Student: The target is a glutaredoxin domain-containing protein. Where does the antibody Fv sit on it?

Tutor: On a patch of helices and loops that mixes charged and hydrophobic side chains. Every structure and binding effect discussed here comes from computation rather than measurement.

Student: Here is the target: MTEITSITDWKKNIMDSNFLLLITKESCEDCREVERYLENHDYRIDEYDIKKINLDNLESKKLIESMEWIKIEVDYVPFWSLIIDSIRVKSIKGNIELVKEIL

And the starting Fv: VH: EVQLVQSGAEVKKPGASVKVSCKASGYNFSGGDIHWVRQAPGQGLEWIGYIDPDNGGTTYARKFQGRVTMTADTSTSTVYMELSSLRSEDTAVYYCARERLILKGVLGYWGQGTLVTVSS VL: DVQVTQSPSSLSASVGDRVTITCRSSQSLLDDYGDNKLSWYLHKPGKAPQLLIVEATYRLSGVPDRFSGSGSGTDFTLTISSLQPEDFATYYCQQGYDDPLTFGQGTKVEIK

Modelled complex:
Amino acid sequence: MTEITSITDWKKNIMDSNFLLLITKESCEDCREVERYLENHDYRIDEYDIKKINLDNLESKKLIESMEWIKIEVDYVPFWSLIIDSIRVKSIKGNIELVKEIL
Amino acid sequence: EVQLVQSGAEVKKPGASVKVSCKASGYNFSGGDIHWVRQAPGQGLEWIGYIDPDNGGTTYARKFQGRVTMTADTSTSTVYMELSSLRSEDTAVYYCARERLILKGVLGYWGQGTLVTVSS
Amino acid sequence: DVQVTQSPSSLSASVGDRVTITCRSSQSLLDDYGDNKLSWYLHKPGKAPQLLIVEATYRLSGVPDRFSGSGSGTDFTLTISSLQPEDFATYYCQQGYDDPLTFGQGTKVEIK
């Protein structure tokens, strides 16, 4: 599963692909459960690869600070956003069962 | 939806203790700290402290140090605040509130409040 | 400790009025990332406080657009552009820059 840690990587990923963004924290048990599920399913849901931002990764601090929507909208983890044509089209909070509501 | 549901109102004598519960429903705490804030009659909001429900770590306002204890029970998604050696000025509505994950120092979800009356 | 002071302590207004509440901090609330650590809350008796504005200016989803926040550093303002019946409440500013978290004394907005 690709982890996005820089603004440059973010811009490249949204320009080059459609994907399902997963936002996590290290202290999040539901996030660990989701990651175990994804490992057993080739890190894909439907036609989308999963790409991750870890809020506790210090290397990602500048990326997270540059993204105002994360600060405002992400008040729970796991958090999911569907990225289509460089745009966040839908988002949802919760475990793997809720992700299908945005696909 | 995250909802914080607190235990019911309490009437106490000076010198007693009170233990207020705060239960999360809908989702678990999700790594967000739980803060306690009170409001005495005719007064504003006063911060008491917080607990990290994932590891039990606490921070208390200096005014309450030594009189307050916060605990968490992750199996029931419940935190508790116990205030000891009660005085009449501790009469207040006590709120629990969950801090935002990224917006530190921002209290996003609040319980309904628990009135604690200390009769003198 | 960081202190925040609101003005006025109370006001009377009619539906449709523009309301302005100020909050002043004893020190700058601007952090190293350029974010103002000031929040605004609405509180009605018998109800939980409700978060309205974060980082001085950002309105949360679901909060009506008649609410706006402005200011930076030490001086902040909450504006209600056209007061509605449900807006009669007490409003608090709160600094989140440093522990202990501290609240303004509140501004009670009453119906005239």

Tutor: Numbering is sequential along each chain. I label binder residues VH or VL; unlabelled residues are the target's.

Student: How would you describe the impact of VL L101F on binding?

Tutor: Negative, by prediction. VL Leu101, in CDR-L3, has no steady target contact, and the variant has no reliable pose, so contacts don't explain the decline.

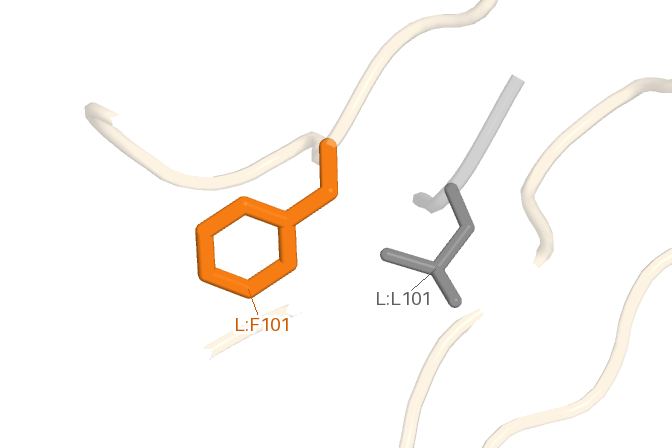
VL L101F is shown with the old side chain gray and the new one orange; target residues, blue in close-ups, are too distant to appear. These views use one predicted model apiece and draw its polar contacts as dashes; the text counts only contacts that most of the models share.

Student: Does VH L101H enhance binding?

Tutor: No, predicted binding falls. VH Leu101, in CDR-H3, rests against Asp75, Tyr76 and Val77. The variant cannot be placed confidently; polar histidine may suit this largely hydrophobic patch less well.

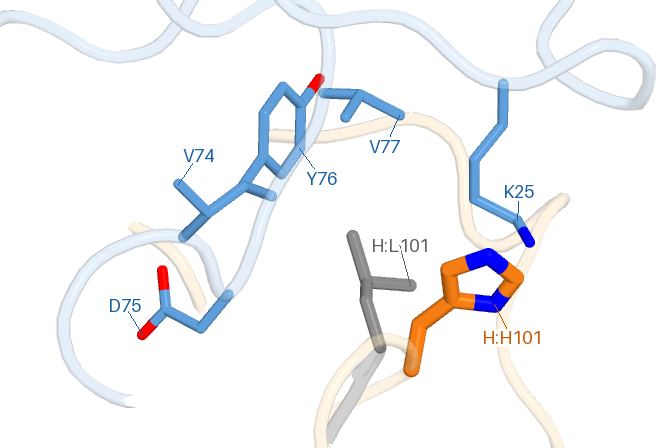
VH L101H is overlaid on the earlier pose, beside Asp75, Tyr76 and Val77.

Student: Would you estimate that VH R100M strengthens, weakens or preserves binding?

Tutor: Weakens, by this estimate. VH Arg100, in CDR-H3, hydrogen-bonds to Ile72's backbone and lies against Asp75. No dependable pose emerges, but methionine lacks both the charge and the hydrogen-bond donors, a plausible cause.

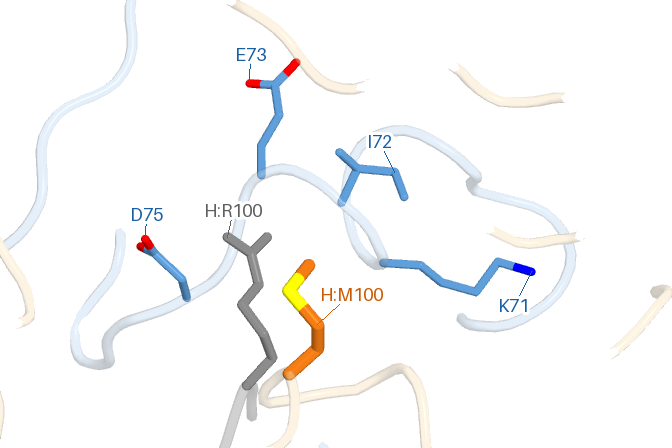
VH R100M is shown near Ile72 and Asp75.

Student: VL V54R: keep or toss?

Tutor: Toss; modelled binding worsens. Framework residue VL Val54 only grazes Ile72, and the variant's placement is uncertain, leaving the cause unclear.

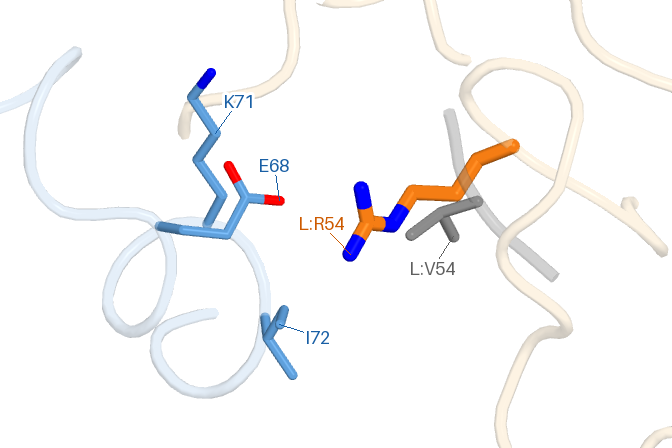
VL V54R appears with Glu68, Lys71 and Ile72.

Student: What is the impact of VL Y58N?

Tutor: Positive, by prediction, making it the current lead. In CDR-L2, tyrosine's packing against Glu68 and Ile72 gives way to an asparagine hydrogen bond with Glu68. A small amide may suit that carboxylate better than a ring.

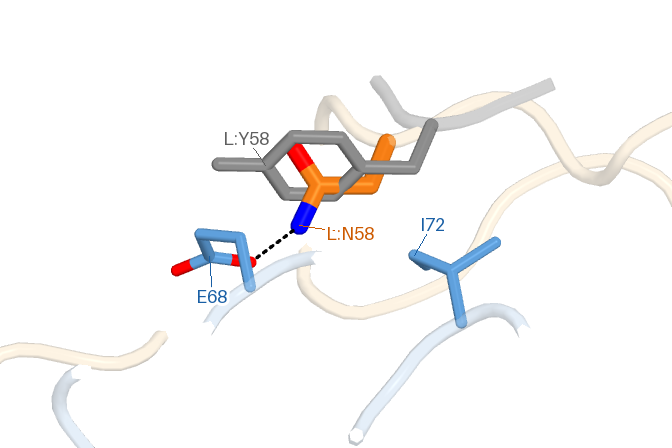
VL Y58N is shown beside Glu68 and Ile72.

Student: Does adding VH L103H + VL E55R enhance binding?

Tutor: No, computed binding drops sharply. In the current lead, VH Leu103 of CDR-H3 packs against Lys71, while VL Glu55 of CDR-L2 forms a salt bridge with it. Arginine could repel that lysine, but the pose is unreliable and neither mutation is isolated.

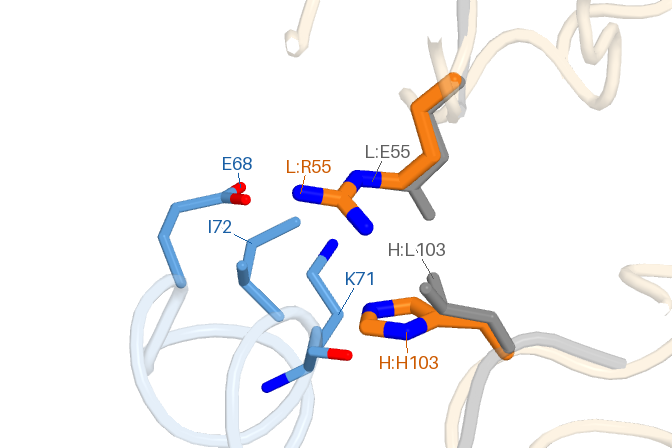
VH L103H + VL E55R is overlaid on the earlier pose, near Glu68, Lys71 and Ile72.

Student: What is your best estimate for VL Y33D?

Tutor: It roughly preserves predicted binding, so the current lead stays. VL Tyr33, in CDR-L1, lies against Lys61 and Glu65. Aspartate forms a salt bridge with Lys61 but sits near negative Glu65, and VH Ile102 loses contact with Ile64. Two other like-charge pairings disappear, so gains and losses may cancel.

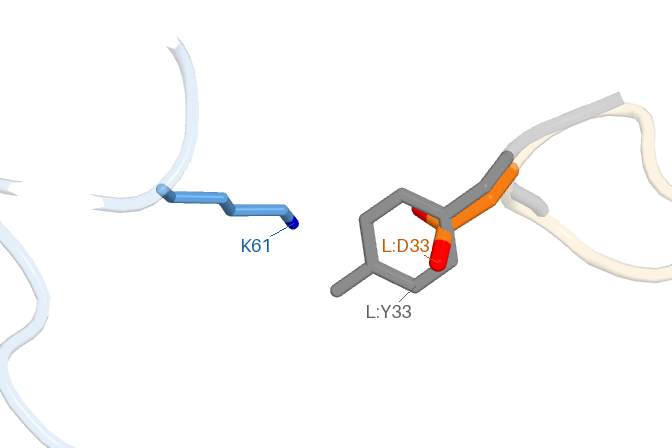
VL Y33D appears beside Lys61, with the old binder overlaid on the new pose.

Student: VH G31T + VL D35K: keep or toss?

Tutor: Keep; predicted binding improves greatly, and both join the current lead. In CDR-H1, glycine only brushes Lys25 and Ser27, whereas threonine packs against Lys25, Cys28 and Val77, perhaps filling a gap. Neighbouring VH Ser30 trades its Tyr76 and Val77 contacts for a backbone hydrogen bond to Ser27. In CDR-L1, lysine removes a negative charge near Glu65 but replaces a salt bridge to Lys71 with a like-charge pairing. Neither mutation alone can take the credit.

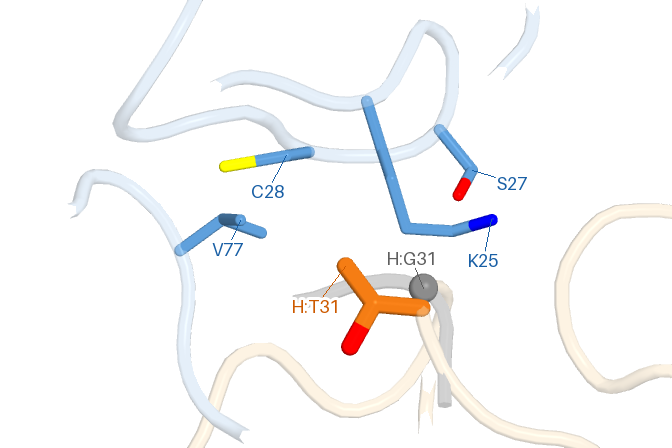
VH G31T is shown among Lys25, Ser27, Cys28 and Val77.

Student: How would you describe the impact of VH N28W?

Tutor: Strongly negative, as modelled. VH Asn28, in CDR-H1, touches Cys28 and Asp30 and hydrogen-bonds to Val77's backbone. Tryptophan touches and hydrogen-bonds to Asp30 but loses the other two partners, suggesting the compact amide fits better.

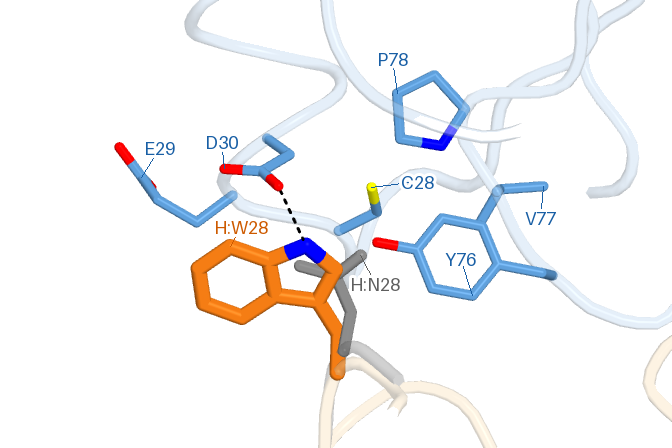
VH N28W appears with Cys28, Asp30 and Val77.

Student: Does VH S30I + VH T31D enhance binding?

Tutor: No, expected binding is far weaker. Isoleucine loses the backbone hydrogen bond to Ser27. Aspartate bonds to Ser27 and still touches Lys25, but gives up Cys28 and Val77. Either loss in CDR-H1 could matter.

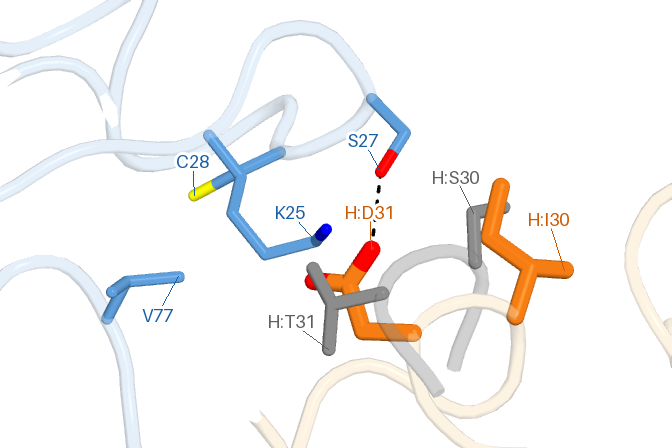
VH S30I + VH T31D is shown with Lys25, Ser27, Cys28 and Val77.

Student: On the current lead, does VL Y33D strengthen, weaken or preserve binding?

Tutor: Weakens, by this estimate. Tyrosine now lies against Lys61, Lys62 and Glu65. Aspartate loses that packing and again approaches Glu65, this time without a Lys61 salt bridge, which may explain the different outcome.

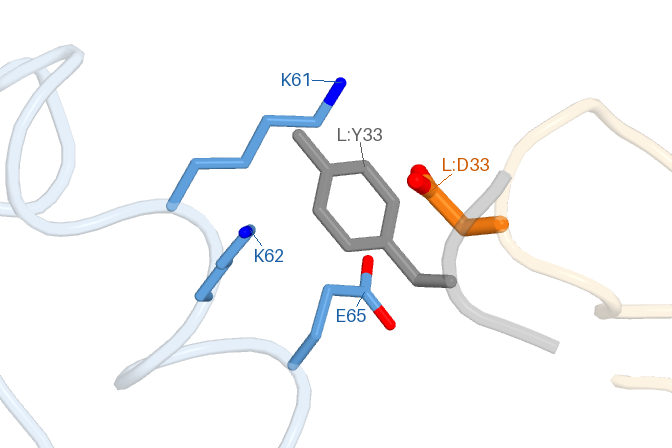
VL Y33D appears with Lys61, Lys62 and Glu65.

Student: VL E55Q + VL S61Y: keep or toss?

Tutor: Toss; predicted binding worsens greatly. Both lie in CDR-L2. Glutamine removes a negative charge near Glu65 but forfeits the Lys71 salt bridge. Serine skims Ile72, while tyrosine finds no steady partner. The lost bridge is a plausible cause, though not isolated.

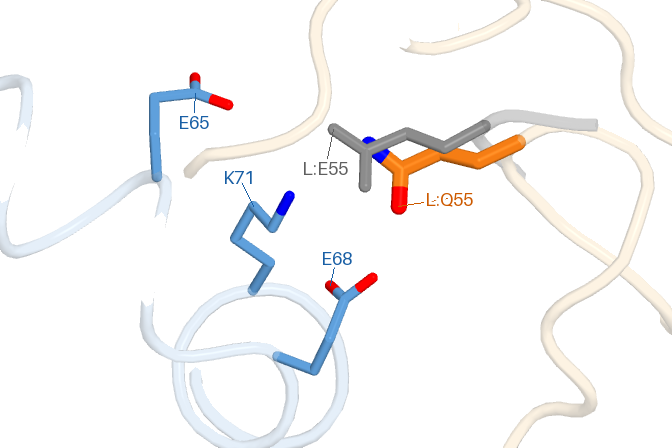
VL E55Q is shown near Glu65, Glu68 and Lys71.

Student: What impact does VH R98N have?

Tutor: Negative, by prediction. VH Arg98, in CDR-H3, hydrogen-bonds to Asp75's backbone. Asparagine, probably too short, makes no lasting contact, and VH Arg100 also loses its salt bridge to Asp75.

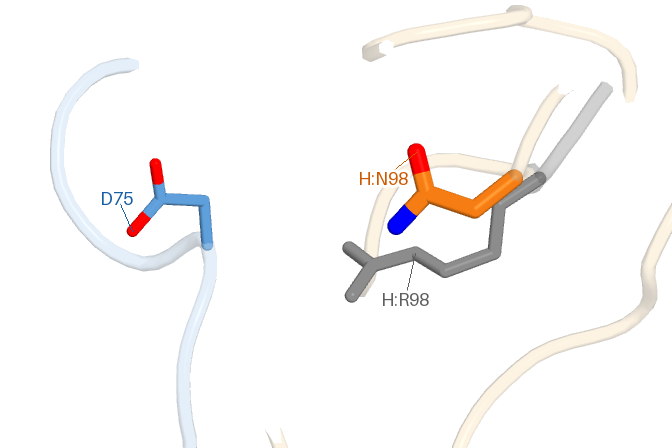
VH R98N appears beside Asp75.

Student: Does VH L103Y + VL Y33N enhance binding?

Tutor: No, modelled binding falls steeply. VH Tyr103 touches Ile72 as well as Lys71, while VL Asn33 keeps Glu65 but loses Lys61 and Lys62. VL Glu55 also stops packing against Lys71. Those losses may outweigh the gain, with either mutation responsible.

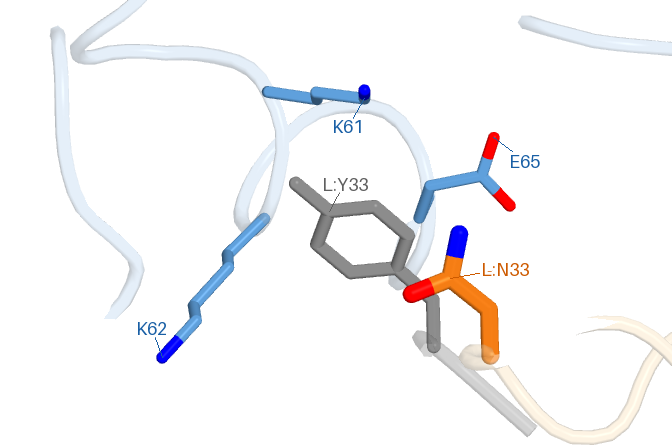
VL Y33N is shown with Lys61, Lys62 and Glu65.

Student: Would you estimate that VH G32H strengthens, weakens or preserves binding?

Tutor: Strengthens, by this estimate, so it joins the current lead. Glycine at this CDR-H1 position has no steady contact, whereas histidine hydrogen-bonds to Asp75's backbone, and VH Leu101 gains Leu55 and Val74. That apparently outweighs VH Tyr109 losing Asp75 and VH Thr31 losing Lys25, along with VH Lys104 nearing positive Lys25.

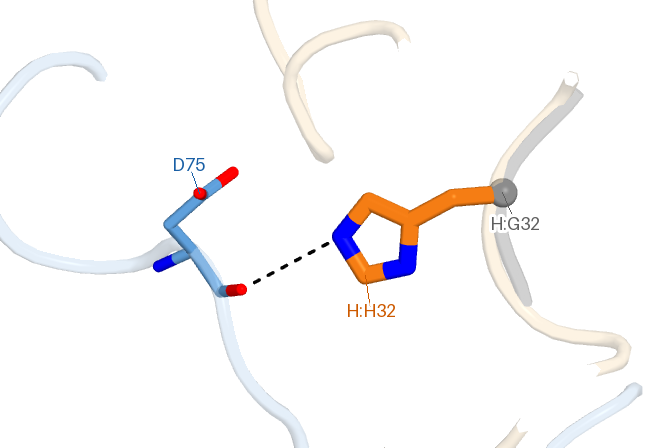
VH G32H appears beside Asp75.

Student: Which design ranks best overall?

Tutor: The one with VH G31T + VH G32H + VL D35K + VL Y58N, predicted to bind far better than the start, with a confidently modelled interface: VH: EVQLVQSGAEVKKPGASVKVSCKASGYNFSTHDIHWVRQAPGQGLEWIGYIDPDNGGTTYARKFQGRVTMTADTSTSTVYMELSSLRSEDTAVYYCARERLILKGVLGYWGQGTLVTVSS VL: DVQVTQSPSSLSASVGDRVTITCRSSQSLLDDYGKNKLSWYLHKPGKAPQLLIVEATNRLSGVPDRFSGSGSGTDFTLTISSLQPEDFATYYCQQGYDDPLTFGQGTKVEIK

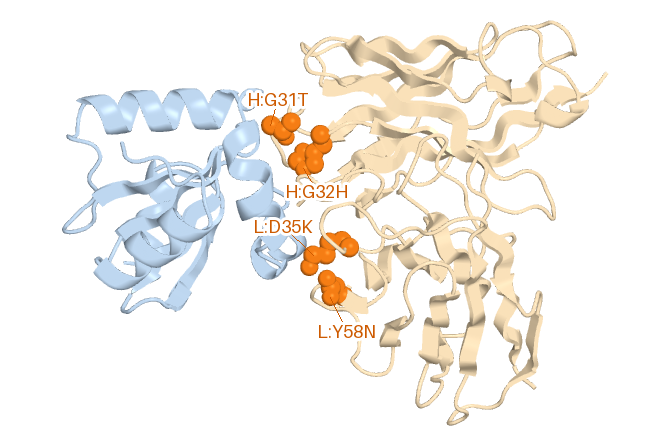
The final complex shows the target pale blue, the binder pale orange, and side chains differing from the start as orange spheres.

Student: So what does this target want from a binder?

Tutor: The predictions favor surrounding the Val74 to Val77 loop. VH Arg98 and VH Arg100 form salt bridges with Asp75, VH His32 bonds to its backbone, and VH Leu101 and VH Ile102 supply hydrophobic packing. Compact polar residues, VH Asn28, VH Ser30 and VH Thr31, suit the Ser27 to Asp30 stretch.

Along the helical face, they favor aromatic VL Tyr33 against Lys61, Lys62 and Glu65, and acidic VL Glu55 with aliphatic VH Leu103 at Lys71. Glu68 takes a hydrogen bond from VL Asn58 and, in the final model, a salt bridge from VL Lys35. Support for VH positions 30, 31 and 103 and VL positions 35 and 55 comes only from paired mutations.

They disfavor replacing either VH arginine, adding bulk at VH position 28, making VH position 101 polar, or trading broad packing for a short acidic side chain.